Client: Which surface of the target does this nanobody cover? The target is the bacterial RNA-binding protein KhpA: MYDYTELVSYIVRSIVSKPDDVTVMLVEGDRTNRVEVRLAAEDVGKVIGRGGRNIDAIRSVVRAAALKNHDRVMVEIV

The starting binder is: QVQLQESGGGLVQAGGSLRLSCKASGILLEDYYVTWYRQAPGKERELVALIFDDGTTYTVDSVKGRFTISRDNVQNTVYLEMNNLKPEDTAVYYCNAGRLESTRSYWGQGTQVTVSS

Predicted starting complex, target first:
């Protein structure tokens, strides 16, 4: 299986101030797998971005990888 | 000295509503993005909603449609309006204030929300 957690972790650690506090987990679901991202509170806004622009960009990249691999994957900050 | 103080928590029946407040002193919240978190006993802290300095917001899917985050820069306060509350919303709710260009953030002390069935 393609490692969506490694993909998301690389991107998120590249933009946050506390990369060692980033935890990314795959949670399997019935129809959609979830990539859950936990990070330091002072980094949440950096990863989401005003208007959701950064999290939407991350989701778009993951969706492209998921399409290629025939997966349904959603990224969520927790 | 910077302080964030949450208020507005309490005991409420399922289906009820509460409005939480996060009032700041020592900083102007208009320059900060403010995030609400919650933590139930035995669980990890989880994101609920945030509001950016430009007024745009983000709300997690589990509470979308029920919770609304807003700010009042004149009162230096951020609110979390919680409607249609459920027992699983029971937690201590914390606010956090941060800036996009900084590694420092500030935490409030938390306010308890208890939703009875």
């Amino acid at each position: 299986m393609y490692d969506y957690t490694e993909l998301v972790s690389y991107i998120v650690r590249s933009i946050v101030s506390k990369p060692d506090d980033v935890t990314v987990m795959l949670v399997e679901g019935d129809r959609t797998n979830r990539v859950e991202v936990r990070l330091a509170a002072e980094d949440v806004g950096k990863v989401i971005g005003r208007g959701g622009r950064n999290i939407d960009a991350i989701r778009s990249v993951v969706r492209a990888a998921a399409l290629k691999n025939h997966d349904r994957v959603m990224v969520e900050i927790v | 000295q910077v302080q964030l103080q949450e208020s507005g928590g309490g005991l409420v029946q399922a289906g009820g509503s509460l409005r939480l407040s996060c009032k700041a002193s020592g900083i102007l919240l208009e320059d900060y993005y403010v995030t609400w978190y919650r933590q139930a006993p035995g669980k990890e802290r989880e994101l609920v909603a945030l509001i950016f300095d430009d007024g745009t917001t983000y709300t997690v899917d589990s509470v979308k449609g029920r919770f609304t985050i807003s700010r009042d820069n004149v009162q230096n306060t951020v609110y979390l309006e919680m409607n249609n509350l459920k027992p699983e919303d029971t937690a201590v709710y914390y606010c956090n204030a941060g800036r996009l260009e900084s590694t420092r953030s500030y935490w409030g002390q938390g306010t308890q929300v208890t939703v009875s069935s």

Consultant: Mainly the target's helical stretch from Ala41 to Ile48 and the following Gly49–Arg50–Gly51 loop, plus Arg38, Arg59, Ile77 and Val78. The patch mixes exposed backbone, hydrophobic side chains and charges. Numbering is sequential along each chain, without an antibody scheme. All structures and binding outcomes here are computed, not measured.

Client: With the starting design as the baseline, do D53K, L100W, T103W and S105N together weaken or strengthen the predicted grip?

Consultant: They weaken it greatly. The variant has no reliable modelled placement, so its contacts are unknown. In the baseline, binder Asp53 forms a salt bridge with target Arg50, and binder Leu100 lies against target Gly45, Lys46 and Arg50. Charge reversal and added bulk could disrupt these, but no swap can be singled out.

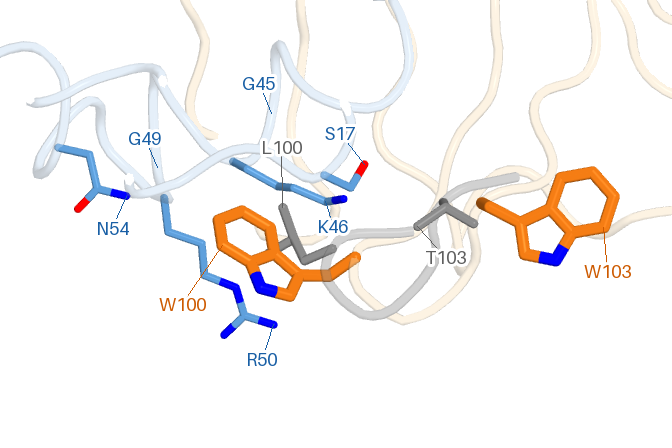
L100W and T103W near target Ser17, Lys46 and Arg50, with old side chains gray, new ones orange and target residues blue. Here and below, any dashes link polar atoms that lie close in one sampled model; some don't hold up in repeat predictions, and the text doesn't count them.

Client: Tell me what Y33H, D53Q, N96M and R104N do to predicted affinity.

Consultant: They lower it. Binder His33 loses the tyrosine's hydrogen bond to the target's Glu42 backbone, and neutral Gln53 only grazes target Arg50. Binder Met96 gains packing against target Ala41, but the gains apparently fall short of the losses.

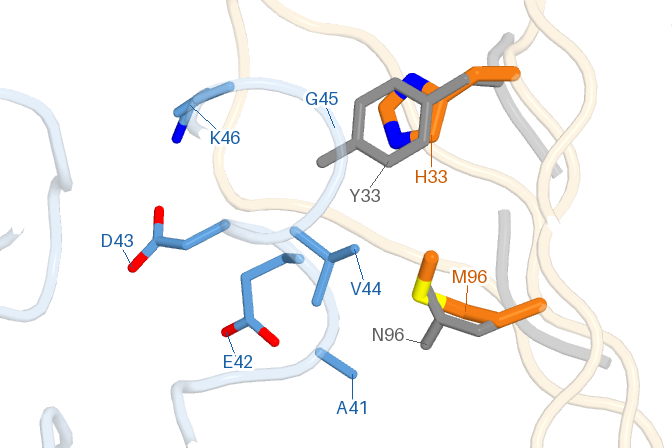
Y33H and N96M beside target Ala41, Glu42 and Gly45.

Client: Compare the L28I variant with the baseline: which is predicted to bind more tightly?

Consultant: Neither; they look equivalent. This CDR1 position makes no lasting target contact with either side chain.

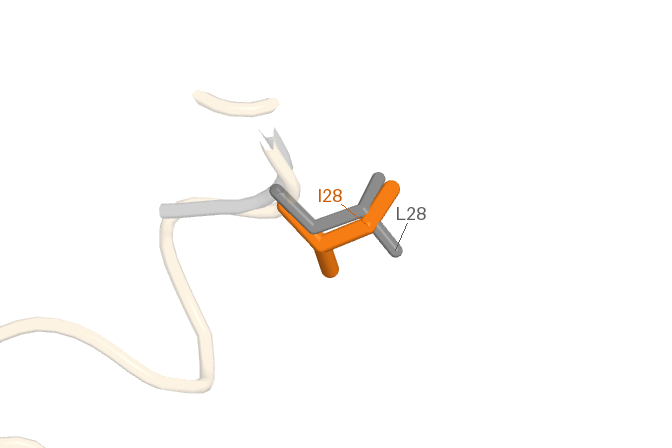
L28I, with no target residue close enough to draw.

Client: Is it true that E101D would leave predicted binding unaffected?

Consultant: Yes, essentially. The swap shortens a CDR3 side chain while keeping its charge, and neither version engages the target.

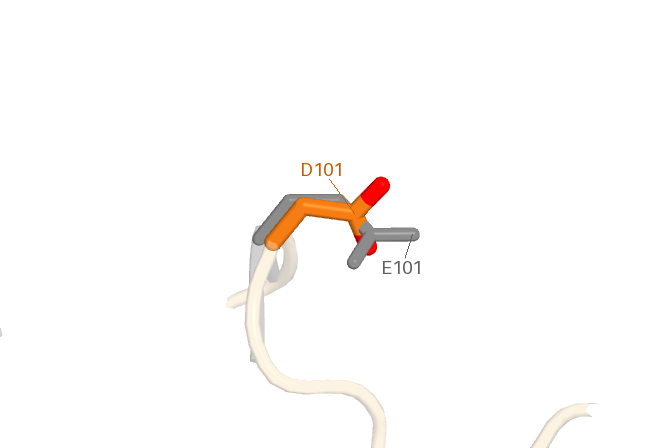
E101D, with no target residue in range.

Client: After Y58K, is the binder expected to be worse than the baseline?

Consultant: Yes, it is predicted to bind worse. Tyr58 in CDR2 rests against target Ile48 and hydrogen-bonds to target Arg59. Lysine gives up those contacts and brings a positive charge near that arginine, which probably repels it.

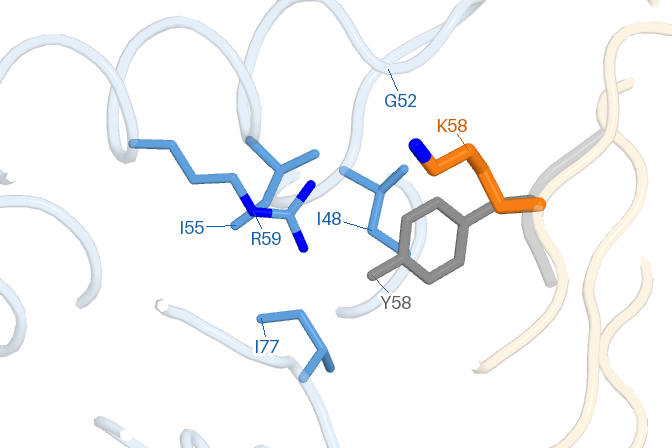
Y58K beside target Ile48 and Arg59.

Client: Do F52S, D53W, L100E and T103E weaken or strengthen the modelled grip?

Consultant: They weaken it sharply. The binder's Phe52 ring covers target Gly45, Ile48, Gly49 and Arg50, where glycines leave room for a flat ring; serine loses that contact. Binder Trp53 touches target Arg50 without a salt bridge, and binder Glu100 merely brushes target Lys46. Lost central packing probably matters, though the swaps aren't separated.

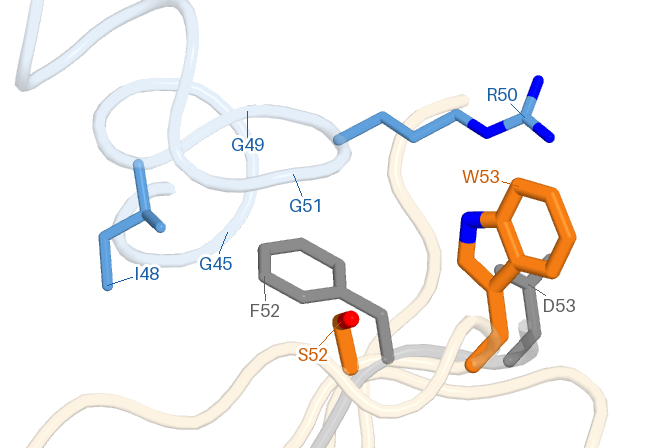
F52S and D53W beside target Gly45, Ile48, Gly49 and Arg50.

Client: What does S102P do to computed affinity?

Consultant: It leaves it about unchanged. The backbone hydrogen bond from CDR3's Ser102 to target Lys46 disappears, but binder Thr103 now bonds to that lysine, which may compensate.

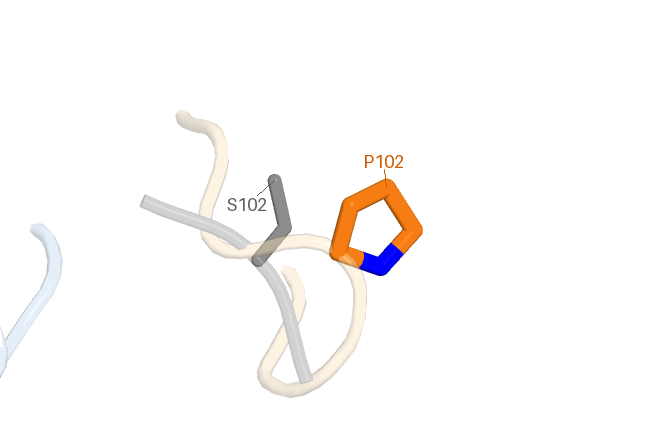
S102P, with no target residue near enough to show.

Client: Between the R99M variant and the baseline, which has tighter predicted binding?

Consultant: Neither. Both side chains at this CDR3 position only skim target Lys46. Binder Ser105 stops packing against target Glu42, at no evident cost.

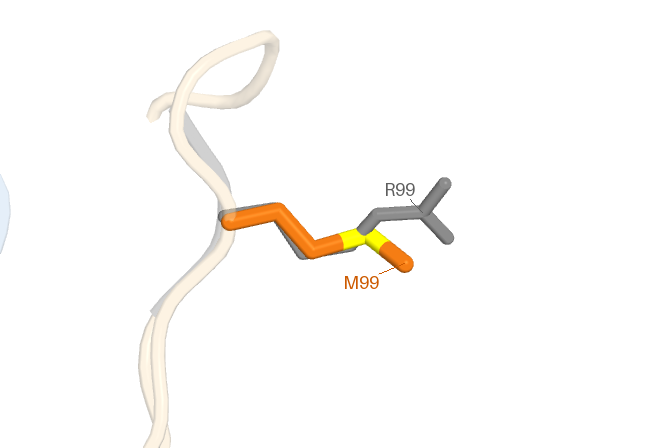
R99M, with no target residue in range.

Client: Would S105P leave modelled binding unaffected?

Consultant: No, it would drop. Proline in CDR3 keeps little of serine's contact with target Glu42, and binder Ser102 loses its bond to target Lys46. Each loss is tolerated in another variant, so the cause may be their combination, or proline constraining the loop.

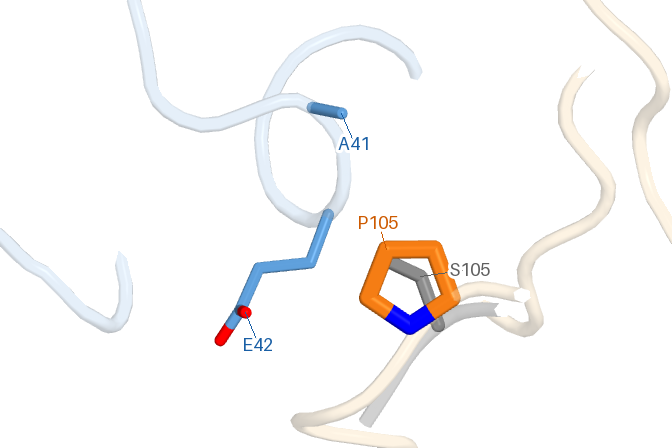
S105P beside target Ala41 and Glu42.

Client: With R99E, is predicted binding worse than the baseline's?

Consultant: No, it is about the same. Glutamate, like arginine, hardly reaches target Lys46, which may be why reversing the charge matters so little. Elsewhere, binder Asp61 gains a salt bridge with target Arg34, while binder Ser105 loses its packing against target Glu42.

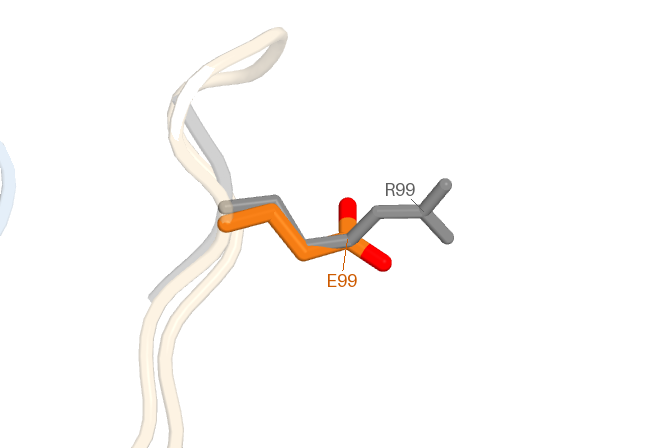
R99E, with no target residue close enough to draw.

Client: Does Y33D weaken or strengthen the predicted grip?

Consultant: It weakens it. Tyr33 in CDR1 lies against target Gly45 and bonds to the target's Glu42 backbone; aspartate does neither, probably being too short. Binder Thr56 and Ser102 also lose their hydrogen bonds, suggesting the tyrosine helps seat the other loops.

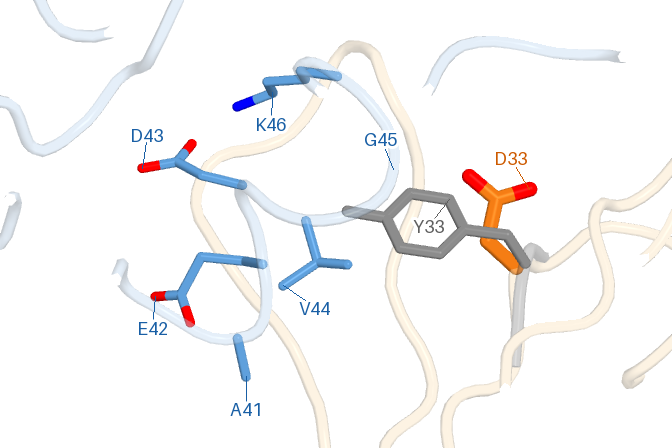
Y33D beside target Glu42 and Gly45.

Client: Tell me what E30R, V34I, T56S and E101D do to modelled affinity.

Consultant: They raise it, and this variant becomes the baseline. Ser56 in CDR2 keeps threonine's hydrogen bond to the target's Gly51 backbone but sheds its packing, while the other swapped residues stay off the target. The contacts don't explain the gain.

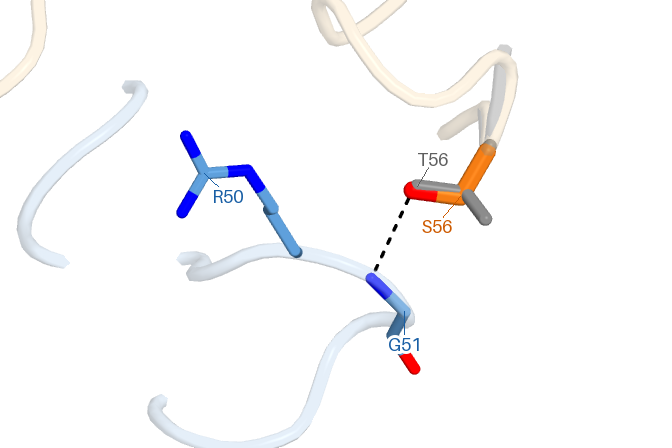
T56S beside target Arg50 and Gly51.

Client: Compare the variant carrying Y33F, L50F, Y58H and S102K with that baseline: which is expected to bind more tightly?

Consultant: The baseline. Binder Phe33 still packs against the helix but, lacking a hydroxyl, loses the hydrogen bonds to the backbone of target Glu42 and Gly45. Binder Phe50 touches more of the helix, while binder Leu47 slips off target Ile77. The other swaps keep their contacts. The missing hydroxyl is a plausible cause, but it isn't isolated.

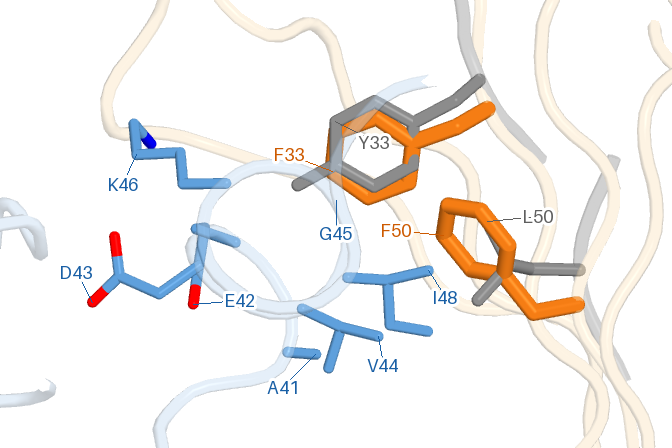
Y33F and L50F beside target Glu42, Val44, Gly45 and Ile48.

Client: Is it true that D53Y would leave computed binding unaffected?

Consultant: No, it would drop. Tyrosine trades CDR2's salt bridge with target Arg50 for a glancing touch, and binder Leu100 also loses contact with that arginine. A negative charge here probably both attracts the arginine and holds it in place for packing.

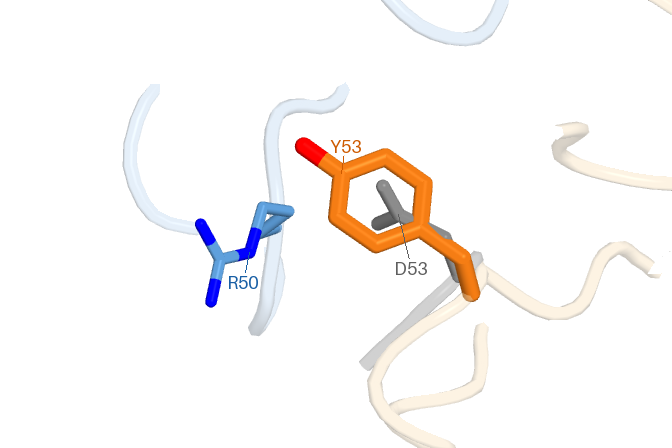
D53Y beside target Arg50.

Client: Is the binder predicted to be worse after L29F?

Consultant: No, it is predicted to bind better, so the swap joins the baseline. Neither leucine nor phenylalanine at this CDR1 position keeps contact with the target. The ring might steady the loop, but the contacts offer no explanation.

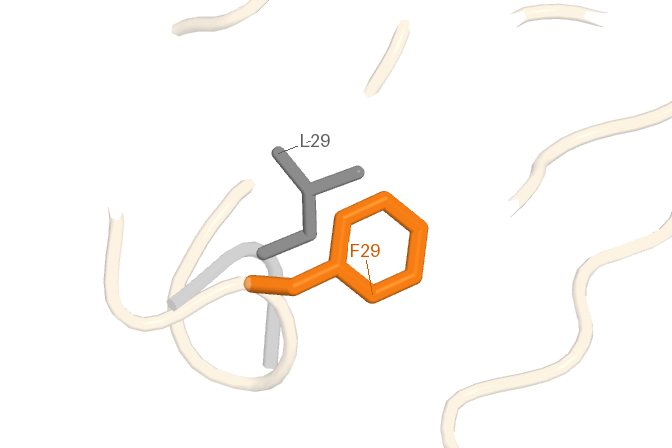
L29F, with no target residue near enough to show.

Client: Does G98A weaken or strengthen the modelled grip?

Consultant: It strengthens it, and the swap is carried forward. Glycine at this CDR3 position makes no lasting contact, whereas alanine packs against target Glu42. Binder Tyr33 also gains a hydrogen bond to the target's Ala41 backbone. The added methyl group probably fills a small gap and may stiffen the loop.

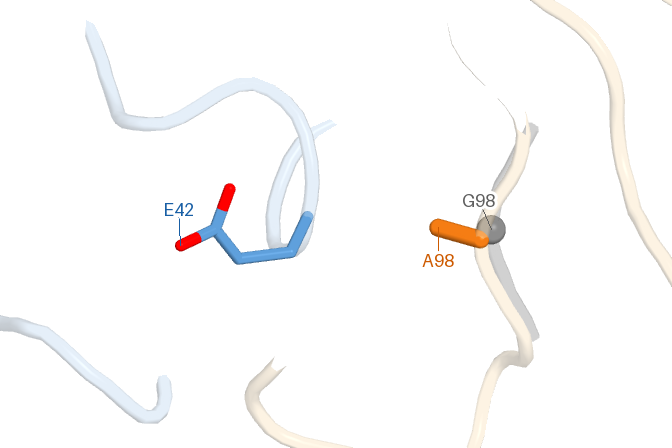
G98A beside target Glu42.

Client: What do L50M, S56T, L100Y and T103S do to predicted affinity?

Consultant: They lower it greatly. Binder Tyr100 keeps target Lys46 and Arg50 but loses leucine's contact with Gly45. Binder Ala98 leaves target Glu42, binder Tyr33 loses its bond to target Ala41, and binder Leu47 leaves target Val78. The other swaps each gain a contact, apparently not enough. Bulkier side chains may shift how the binder sits, though no single swap can be blamed.

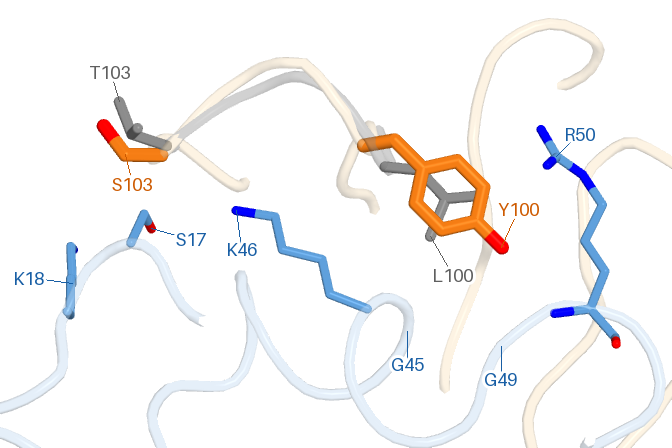
L100Y and T103S near target Ser17, Lys18, Lys46 and Arg50.

Client: Which has tighter computed binding, the D53E variant or the baseline?

Consultant: Neither; they look equivalent, so the baseline stays. Glutamate keeps the salt bridge with target Arg50, suggesting that charge matters more here than exact length.

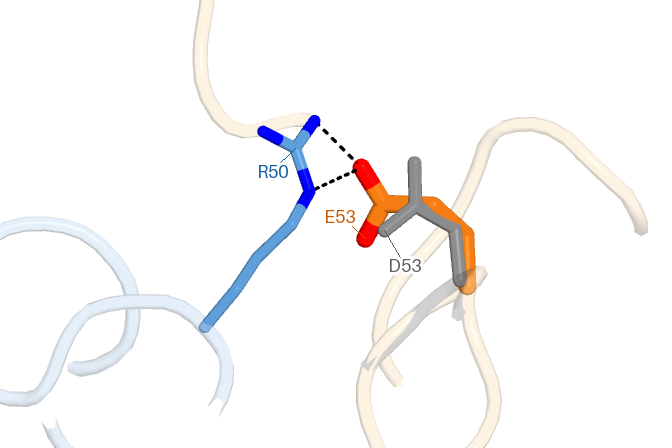
D53E beside target Arg50.

Client: Which design is best overall?

Consultant: The one carrying L29F, E30R, V34I, T56S, G98A and E101D. It is predicted to bind far better than the start, with a confidently modelled interface. Its sequence is: QVQLQESGGGLVQAGGSLRLSCKASGILFRDYYITWYRQAPGKERELVALIFDDGSTYTVDSVKGRFTISRDNVQNTVYLEMNNLKPEDTAVYYCNAARLDSTRSYWGQGTQVTVSS

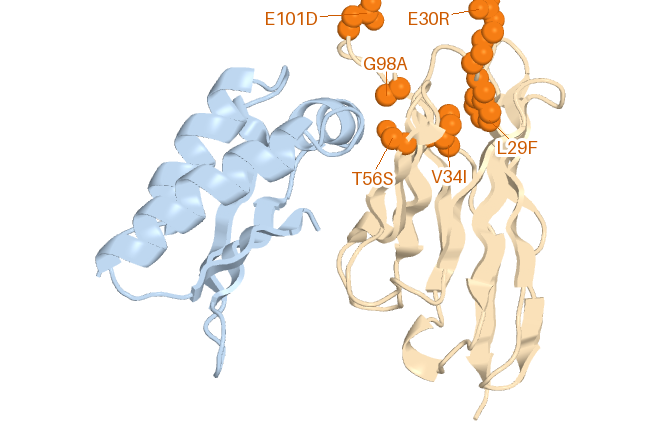
The whole final complex, target pale blue and binder pale orange, with side chains that differ from the start as orange spheres.

Client: So what does this target want from a binder?

Consultant: The predictions favor close packing over its helix and glycine-rich loop, secured by polar contacts. On the binder, that means tyrosine at 33 to reach the helix backbone, an acidic side chain at 53 for target Arg50, an aromatic ring at 58 against target Ile48, and a small alanine at 98 against target Glu42. Binder Phe52 and Leu100 supply central hydrophobic packing, though they are only swapped alongside other residues. The framework contributes too, with Glu44 pairing with target Arg38 and Leu47 covering target Val44, Ile77 and Val78. Away from the interface, binder Phe29 is favored.

The predictions disfavor losing the binder's negative charge at 53, replacing its Tyr33, putting lysine at 58 or proline at 105, and, less certainly, bulky rings at 100. Binder positions 28, 99 and 101 tolerate the swaps tried there.